# Fitting a nanobody to PilZ

A lone tyrosine stands on the helical side of this binding site, which also takes in strands bearing glutamines, lysines and alanines. The target is PilZ, a type IV pilus assembly protein from Pseudomonadota.

Target sequence: MEPIKISFSLADRAALHNHYLPMVKGGGLFVPTKEALNFGDRVQVQVELLSEKQKAAVPGRVVWITPGGAIRSLAQGVGIQIIGEHQPRIQQYFEGLLGDNLLQAPPRACY

Starting nanobody: EVQLVESGGGLVQAGGSLRLSCVASGITVSDSMLAWYRQPPGNERDWVATILGGVIDYADSVKGRFTVSRDNAKNTLYLQMNSLEPEDTATYYCWDFFDKIWGQGTLVTVSS

Co-folded model of the target and the binder:
């Protein structure tokens, strides 16, 4: 089954920090999107890190959905669990970019 | 210890084709997230394509003309470039996301 492709851009490592979900098993990403996605959907996330000039490919599964609407400034989007045989290497890649900030509970763009 | 070595660049006329190779050592190409980038003369590096597992994403400017593939027996990543245009003139690099290693690059020149 072919995964649904979604993409988003992050200006820098601070923006990555605000979208990275260290509490998700194996690491996760919050992806702002209006795509009609369902819990458990397989996705391929293209993550553009603008300051790094990098476009990474991240296989994932939808584990959280924030619906559309302006309720308490919540952004519409999905939480993605990183999955697949390369998950540990992808997790290490993102956590390496973030450094020690993973020890703190950062503000999230959508909570 | 991880190395990426690009080859296959050269001079080609517009409309022509060229296949670039990126030979890896210290990693297995099928287990890595790899990408092709290009740097036009006097410009910044631009993303061309990323491959991880069976999924490949392409920049809009190359879709339908460029194809990424792998040969696991030779531990090599390929970029097949068809319908080349002068705007494709650049030094082409392969990139390994997991080890944060660039290759040395191979120059492609497309003449009109």
């Amino acid at each position: 089954m072919e995964p649904i492709k979604i993409s988003f851009s992050l200006a820098d490592r601070a923006a990555l920090h605000n979208h990275y979900l260290p509490m998700v098993k194996g690491g996760g990403l919050f992806v702002p999107t209006k795509e009609a996605l369902n819990f458990g959907d397989r996705v391929q996330v293209q993550v553009e890190l603008l300051s790094e000039k990098q476009k990474a490919a991240v296989p994932g599964r939808v584990v959280w959905i924030t619906p559309g609407g302006a309720i308490r400034s919540l952004a519409q989007g999905v939480g993605i669990q990183i999955i697949g045989e390369h998950q540990p290497r992808i997790q290490q890649y993102f956590e390496g970019l973030l450094g020690d900030n993973l020890l703190q509970a950062p503000p999230r763009a959508c909570y | 210890e991880v190395q990426l070595v690009e080859s296959g660049g050269g001079l080609v006329q517009a409309g022509g084709s060229l296949r670039l190779s990126c030979v890896a050592s210290g990693i297995t190409v099928s287990d890595s997230m790899l990408a092709w980038y290009r740097q036009p003369p006097g410009n910044e590096r631009d993303w061309v394509a990323t491959i991880l597992g069976g999924v490949i994403d392409y920049a809009d400017s190359v879709k339908g003309r460029f194809t990424v593939s792998r040969d696991n027996a030779k531990n090599t990543l390929y970029l097949q470039m068809n319908s080349l245009e002068p705007e494709d003139t650049a030094t082409y690099y392969c990139w390994d996301f997991f080890d944060k290693i660039w290759g040395q690059g191979t120059l492609v020149t497309v003449s009109s």

Every structure and outcome here is a computed prediction, untested by experiment. Residues are numbered sequentially along each chain, not by an antibody scheme. Substitutions are always in the binder, and each mutant is made from and compared with the reference, the best design so far.

## Mutant 1: D57S, W95N, K100Y

What happens when D57S in CDR2 joins W95N and K100Y in CDR3?

Prediction: The modelled interface deteriorates. In the reference, binder D57 forms a salt bridge with target K5, W95 packs against and hydrogen-bonds to target Q54, and K100 rests on target Y93. The mutant cannot be placed reliably, so the responsible substitution is unknown.

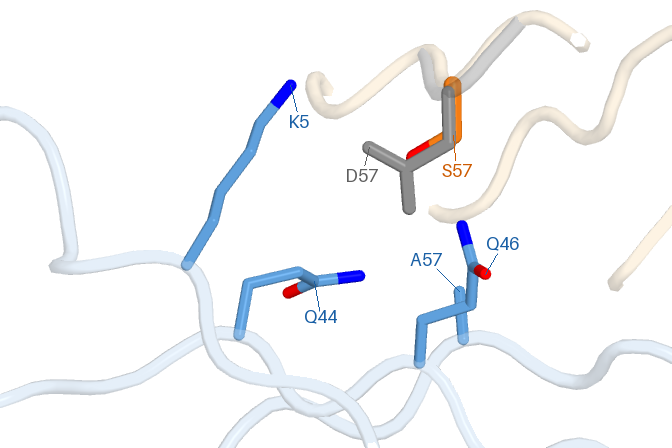
D57S overlaid on the reference pose near target K5, Q44, Q46 and A57, with the old side chain gray, the new one orange and target residues blue. Here and below, any dashes link polar atoms that lie close in one sampled model; some don't hold up in repeat predictions, and the text doesn't count them.

## Mutant 2: L52I, D57N

How do two conservative CDR2 substitutions, L52I and D57N, fare?

Prediction: They are predicted to impair binding severely. Binder L52 lies against target A57, P59 and H86, and isoleucine moves its branch nearer the backbone. Asparagine removes the charge that pairs with target K5. Either change could explain why no dependable pose emerges.

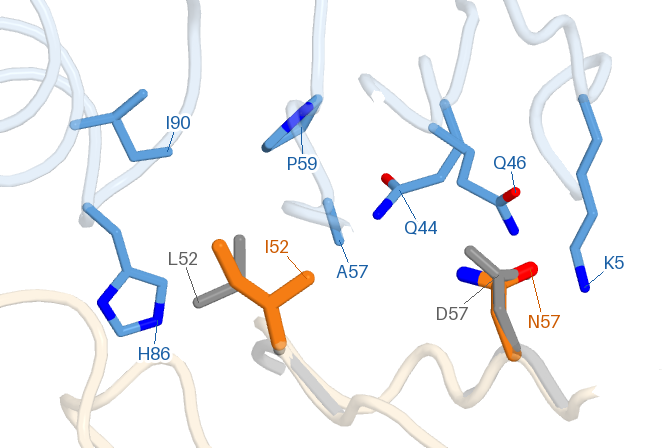
L52I and D57N overlaid on the reference pose near target K5, A57, P59 and H86.

## Mutant 3: K100R

Does K100R, exchanging one positive side chain for another in CDR3, matter?

Prediction: It is predicted to be harmless but no real gain, so the reference stays. The lysine's packing against target Y93 gives way to an arginine near the similarly charged target R13. Binder F98 picks up Y93, perhaps compensating, while binder D31 loses a backbone hydrogen bond to target H86.

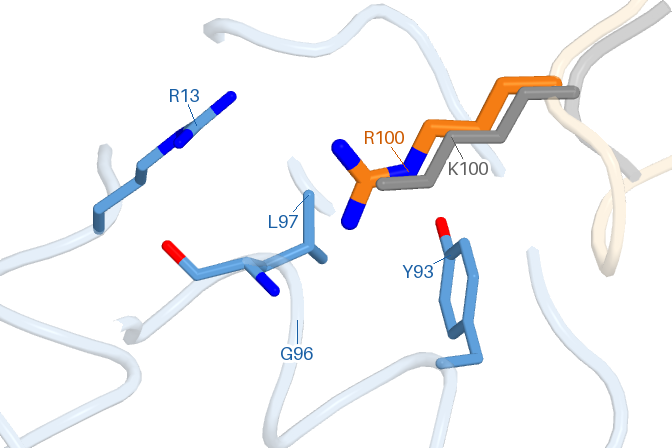
K100R with target R13, Y93, G96 and L97.

## Mutant 4: V55I

What does the extra carbon of V55I do in CDR2?

Prediction: The modelled interface improves. Isoleucine keeps valine's contact with target Q44 and also reaches target P59. This added nonpolar packing apparently outweighs the contacts lost between binder M33 and target A57 and between binder K100 and target Y93. V55I is carried forward.

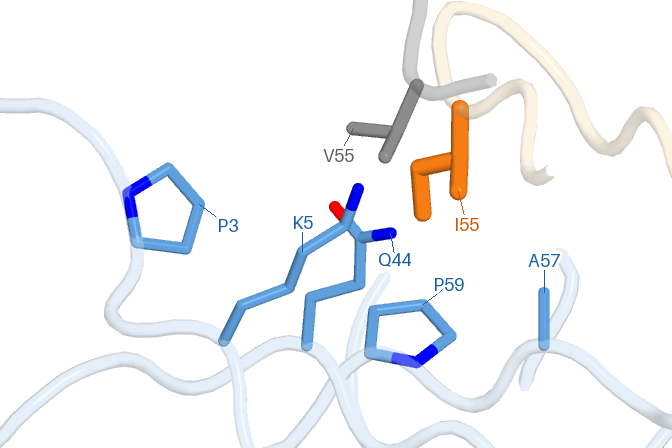
V55I with target Q44, A57 and P59.

## Mutant 5: T50V

What follows when T50V replaces a CDR2 hydroxyl with a methyl?

Prediction: The substitution is predicted to be harmful. Threonine hydrogen-bonds to the backbone of target K55, which valine's side chain cannot do. Valine instead packs against target A57, a contact that binder M33 regains and binder L52 loses. The hydrogen bond seems worth more than the rearranged packing.

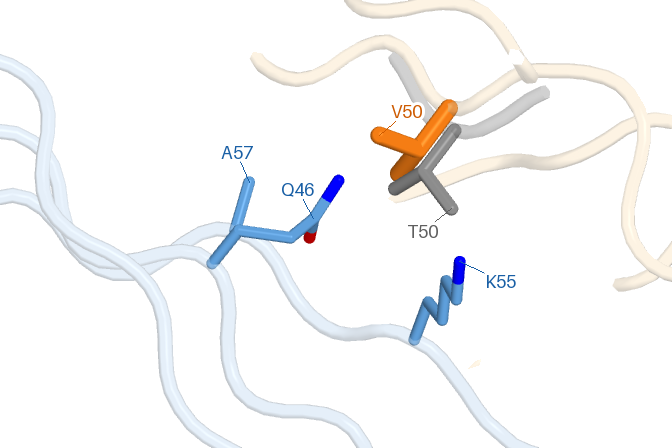
T50V with target Q46, K55 and A57.

## Mutant 6: I56T, F97L

How does the design respond to I56T in CDR2 with F97L in CDR3?

Prediction: This mutant is inferior by the score. Binder I56 has no consistent partner, and threonine only grazes target K5 and Q44. Binder F97 spans target Q54, K55, A56 and Y93, whereas leucine here keeps only Y93. Binder T50 also loses its hydrogen bond. These losses plausibly matter, though neither substitution is isolated.

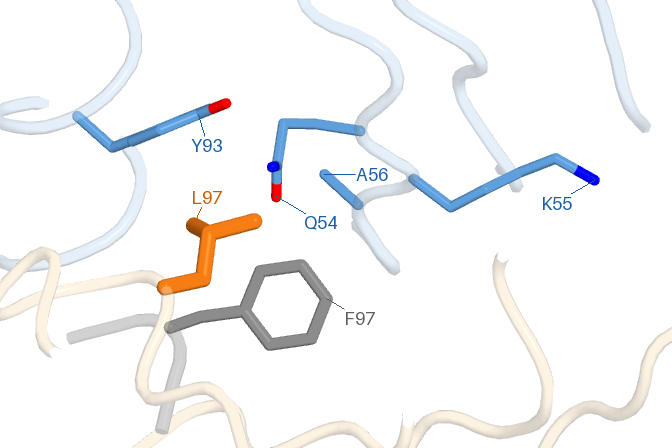
F97L with target Q54, K55, A56 and Y93.

## Mutant 7: S32D, L52R, I55F

What comes of S32D in CDR1 with L52R and I55F in CDR2?

Prediction: The modelled interface deteriorates sharply, leaving no trustworthy pose. Binder S32 only brushes target R89, but L52 nestles among target A57, P59, H86 and I90, where a long, charged arginine probably fits poorly. Phenylalanine may also crowd target Q44 and P59.

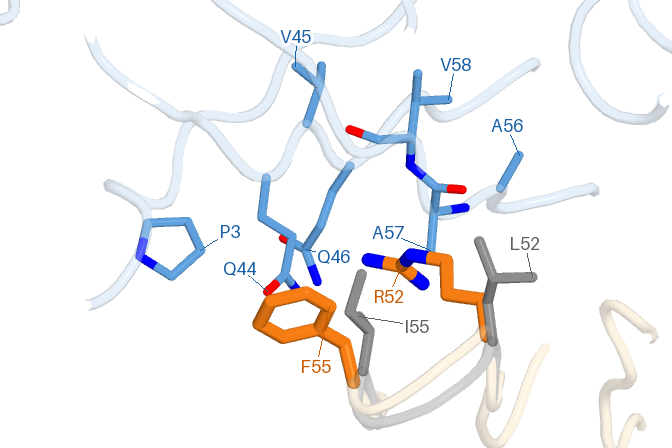
L52R and I55F overlaid on the reference pose near target Q44, Q46, A56 and A57.

## Mutant 8: S32Y, F97L, D99S

What if S32Y in CDR1 accompanies F97L and D99S in CDR3?

Prediction: The trio is predicted to be very harmful. Serine removes the charge that binder D99 offers target R89, leucine shrinks the side chain lying between the target's strand and its Y93, and tyrosine adds bulk near R89. The complex is too uncertain to separate these effects.

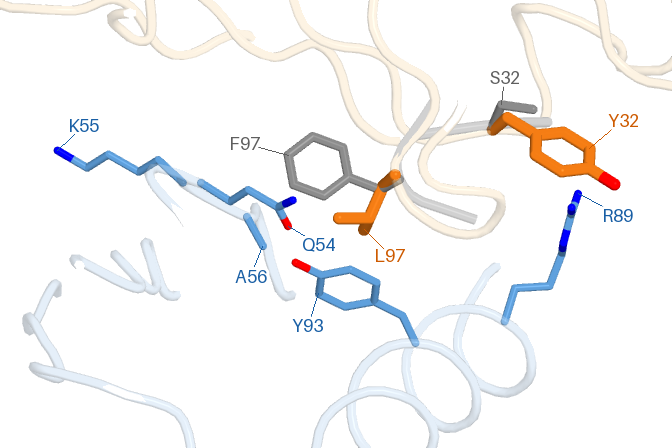
F97L and S32Y overlaid on the reference pose near target Q54, A56, R89 and Y93.

## Mutant 9: T50Q, I55H, W95N

How do the polar substitutions T50Q and I55H in CDR2 and W95N in CDR3 fare?

Prediction: The mutant is far inferior by the score. In the reference, binder T50 bonds to the backbone of target K55, I55 covers target Q44 and P59, and W95 leans on target Q54. Disturbing all three may be why no credible arrangement appears.

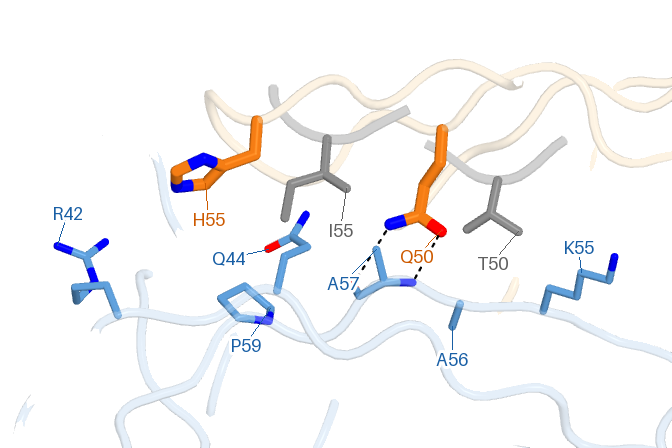
T50Q and I55H with target Q44, K55, A57 and P59.

## Mutant 10: L52A, D99E

What results from L52A in CDR2 and D99E in CDR3?

Prediction: The pair is predicted to impair binding greatly. Alanine removes most of the side chain that meets target A57, P59, H86 and I90. Glutamate keeps the charge facing target R89 but holds it farther out. Lost packing is a plausible cause, though there is no reliable pose to confirm it.

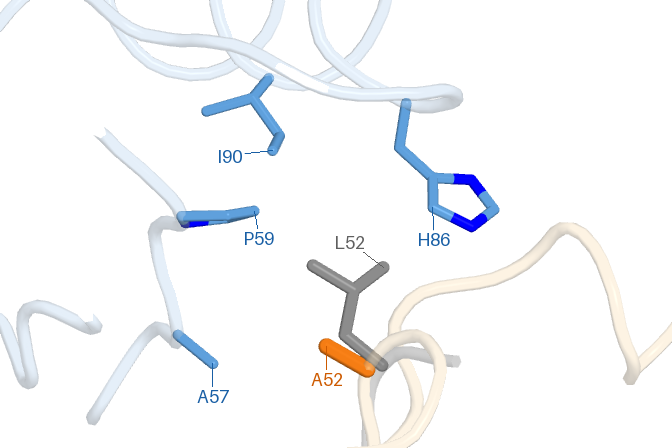
L52A overlaid on the reference pose near target A57, P59, H86 and I90.

## Mutant 11: L52V, F97L

What do the smaller hydrophobic side chains of L52V in CDR2 and F97L in CDR3 do?

Prediction: The modelled interface deteriorates badly, and the nanobody's placement becomes uncertain. Both original residues link the target's strand to its helix, binder L52 reaching target I90 and binder F97 reaching target Y93. Trimming both may leave gaps.

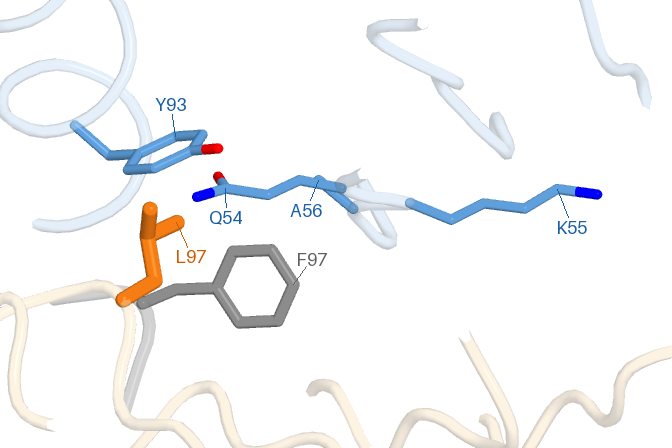
F97L overlaid on the reference pose near target Q54, K55, A56 and Y93.

## Mutant 12: W95Q

What is the effect of W95Q alone in CDR3?

Prediction: It is predicted to impair binding. Tryptophan's broad ring lies against target Q54, which glutamine hardly reaches, and binder T50 loses its bond to target K55. New contacts apparently fail to compensate: binder W47 meets target Q46, F97 makes a backbone hydrogen bond to target Q54, and K100 pairs with target E52.

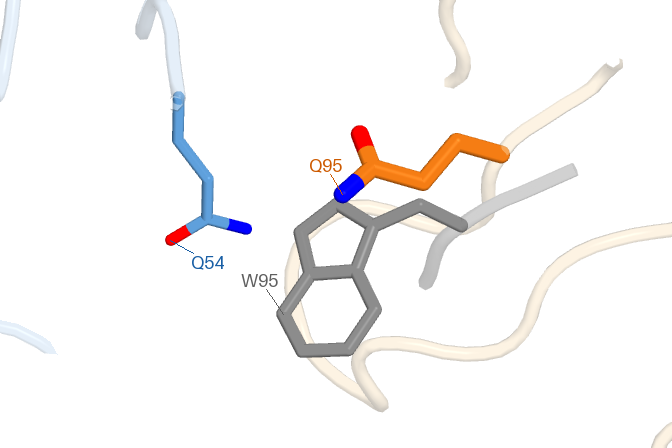
W95Q with target Q54.

## Mutant 13: D57M, W95Q, F97L

What happens when D57M in CDR2 joins W95Q and F97L in CDR3?

Prediction: Together they are predicted to improve binding. Methionine trades aspartate's hydrogen bond to target Q44 for packing against target Q46 and A57. Binder Q95 bonds to the backbone of target K53, while binder L97 lies against target Q54 and A56 and makes a backbone hydrogen bond to Q54. Binder K100 gains contact with the target's own L97, although binder L52 leaves target P59 and binder D99 loses its salt bridge.

Unlike in mutants 6 and 12, binder T50 keeps its hydrogen bond, suggesting that the combination fits the strand better. No single substitution can take the credit, and all three enter the reference.

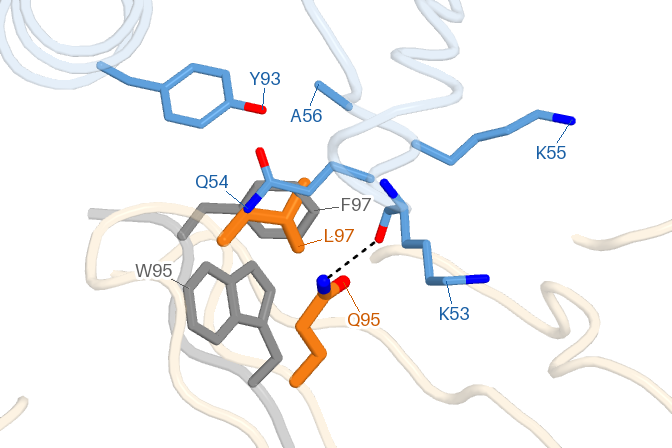
F97L and W95Q with target K53, Q54, A56 and Y93.

## Mutant 14: D31K, K100R

How does the charge reversal D31K in CDR1 combine with K100R in CDR3?

Prediction: The mutant is superior by the score. Binder D31's backbone hydrogen bond to target R89 disappears, and lysine merely skims target H86. Arginine, like the lysine it replaces, touches target L97 near target R13. Binder D99 regains its salt bridge with R89, which may explain the gain, as the substituted residues' own contacts do not. Both substitutions are kept.

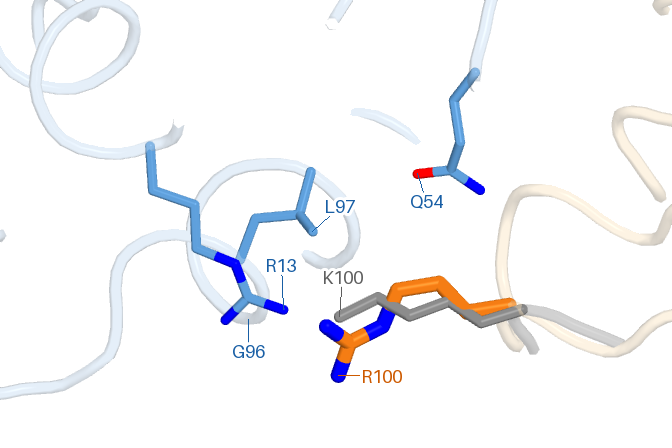
K100R with target R13, Q54, G96 and L97.

## Mutant 15: M33Y

What does M33Y do in CDR1?

Prediction: It is predicted to be highly harmful. The flexible methionine fits against the small target A56. A rigid, wider ring probably lacks room there, although the mutant yields no dependable structure to show it.

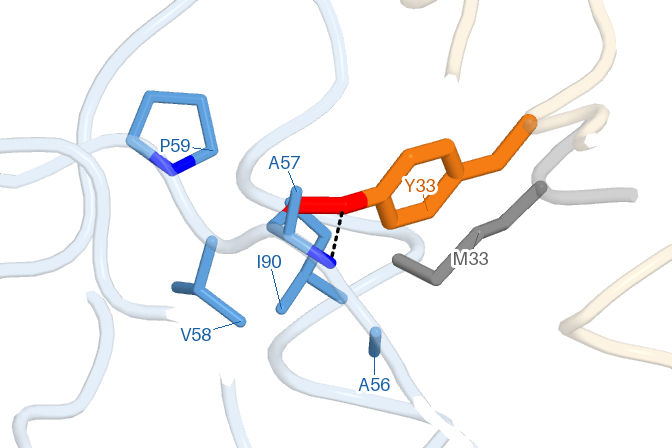
M33Y with target A56, A57, P59 and I90.

## Mutant 16: G53P, F98Y

What follows from G53P in CDR2 and F98Y in CDR3?

Prediction: The modelled interface deteriorates greatly, with no convincing pose. Binder G53 lies at the fringe of target H86, and proline could distort its loop. Binder F98 sits against target R89, I90 and Y93, where an added hydroxyl might be buried without a partner. Either could be responsible.

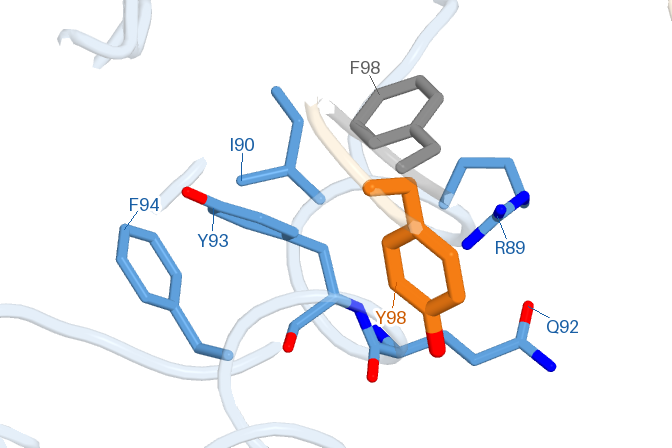
F98Y overlaid on the reference pose near target R89, I90 and Y93.

## Mutant 17: L52H

How does L52H in CDR2 fare by itself?

Prediction: It is predicted to impair binding severely. Leucine contacts target A57, H86 and I90, while the histidine mutant has no reliable placement. Together with the earlier mutants at this position, this suggests that both leucine's shape and its nonpolar character matter.

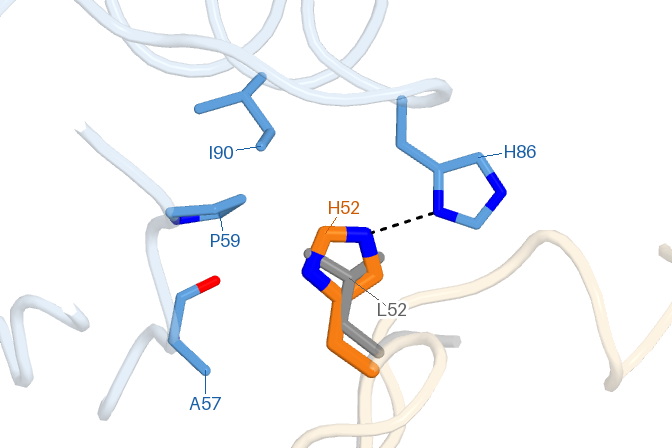
L52H with target A57, P59, H86 and I90.

## Mutant 18: L52P, L97W, D99Y

What comes of L52P in CDR2 with L97W and D99Y in CDR3?

Prediction: The mutant is far inferior by the score, and its pose is unresolved. Proline likely gives up leucine's packing around target I90, tryptophan may crowd target Q54 and A56, and tyrosine cannot form the salt bridge with target R89.

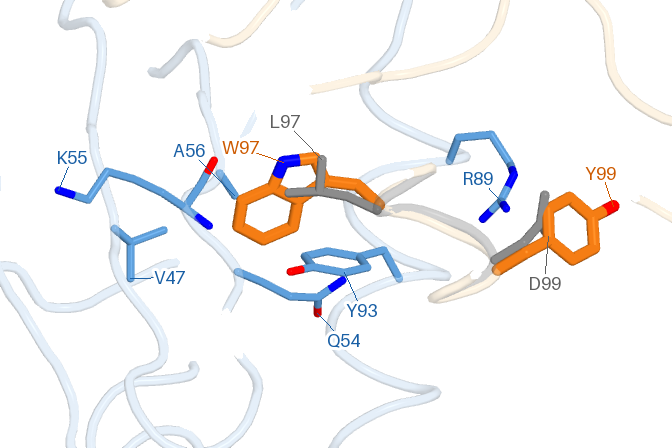
L97W and D99Y overlaid on the reference pose near target Q54, A56, R89 and Y93.

## What PilZ wants from a binder

The best design is mutant 14, which carries D31K, V55I, D57M, W95Q, F97L and K100R. It is far superior to the start by the score, and its interface is predicted with confidence.

Final nanobody: EVQLVESGGGLVQAGGSLRLSCVASGITVSKSMLAWYRQPPGNERDWVATILGGIIMYADSVKGRFTVSRDNAKNTLYLQMNSLEPEDTATYYCQDLFDRIWGQGTLVTVSS

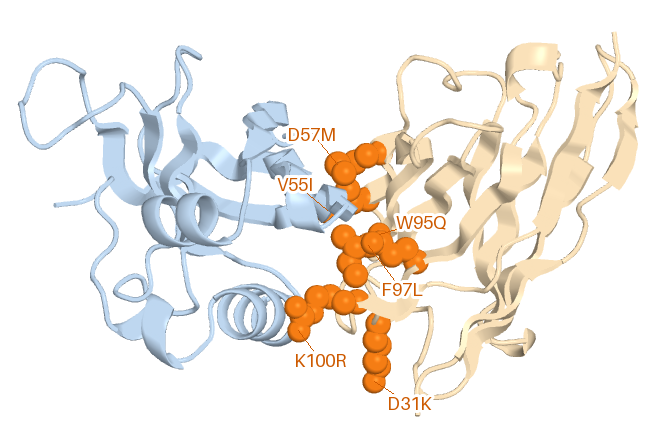
The final complex, with the target pale blue, the binder pale orange and side chains that differ from the start as orange spheres.

The predictions favor hydrogen bonds to the target's backbone from K53 to K55, supplied by the side chains of binder Y37, T50 and Q95. Around them they favor nonpolar side chains of closely matched size: binder M33 on target A56, L52 among target A57, H86 and I90, and I55 reaching target P59. Binder F98 covers target R89, I90 and Y93, and the acidic binder residues E44 and D99 pair with target K53 and R89. Binder M57, Q95 and L97 are favored as a set, and W95Q alone is predicted to be harmful.

The predictions argue against removing the hydroxyl of binder T50, putting tyrosine at binder position 33, or replacing binder L52. Every mutant lacking that leucine fares far worse, although only L52H tests the position alone.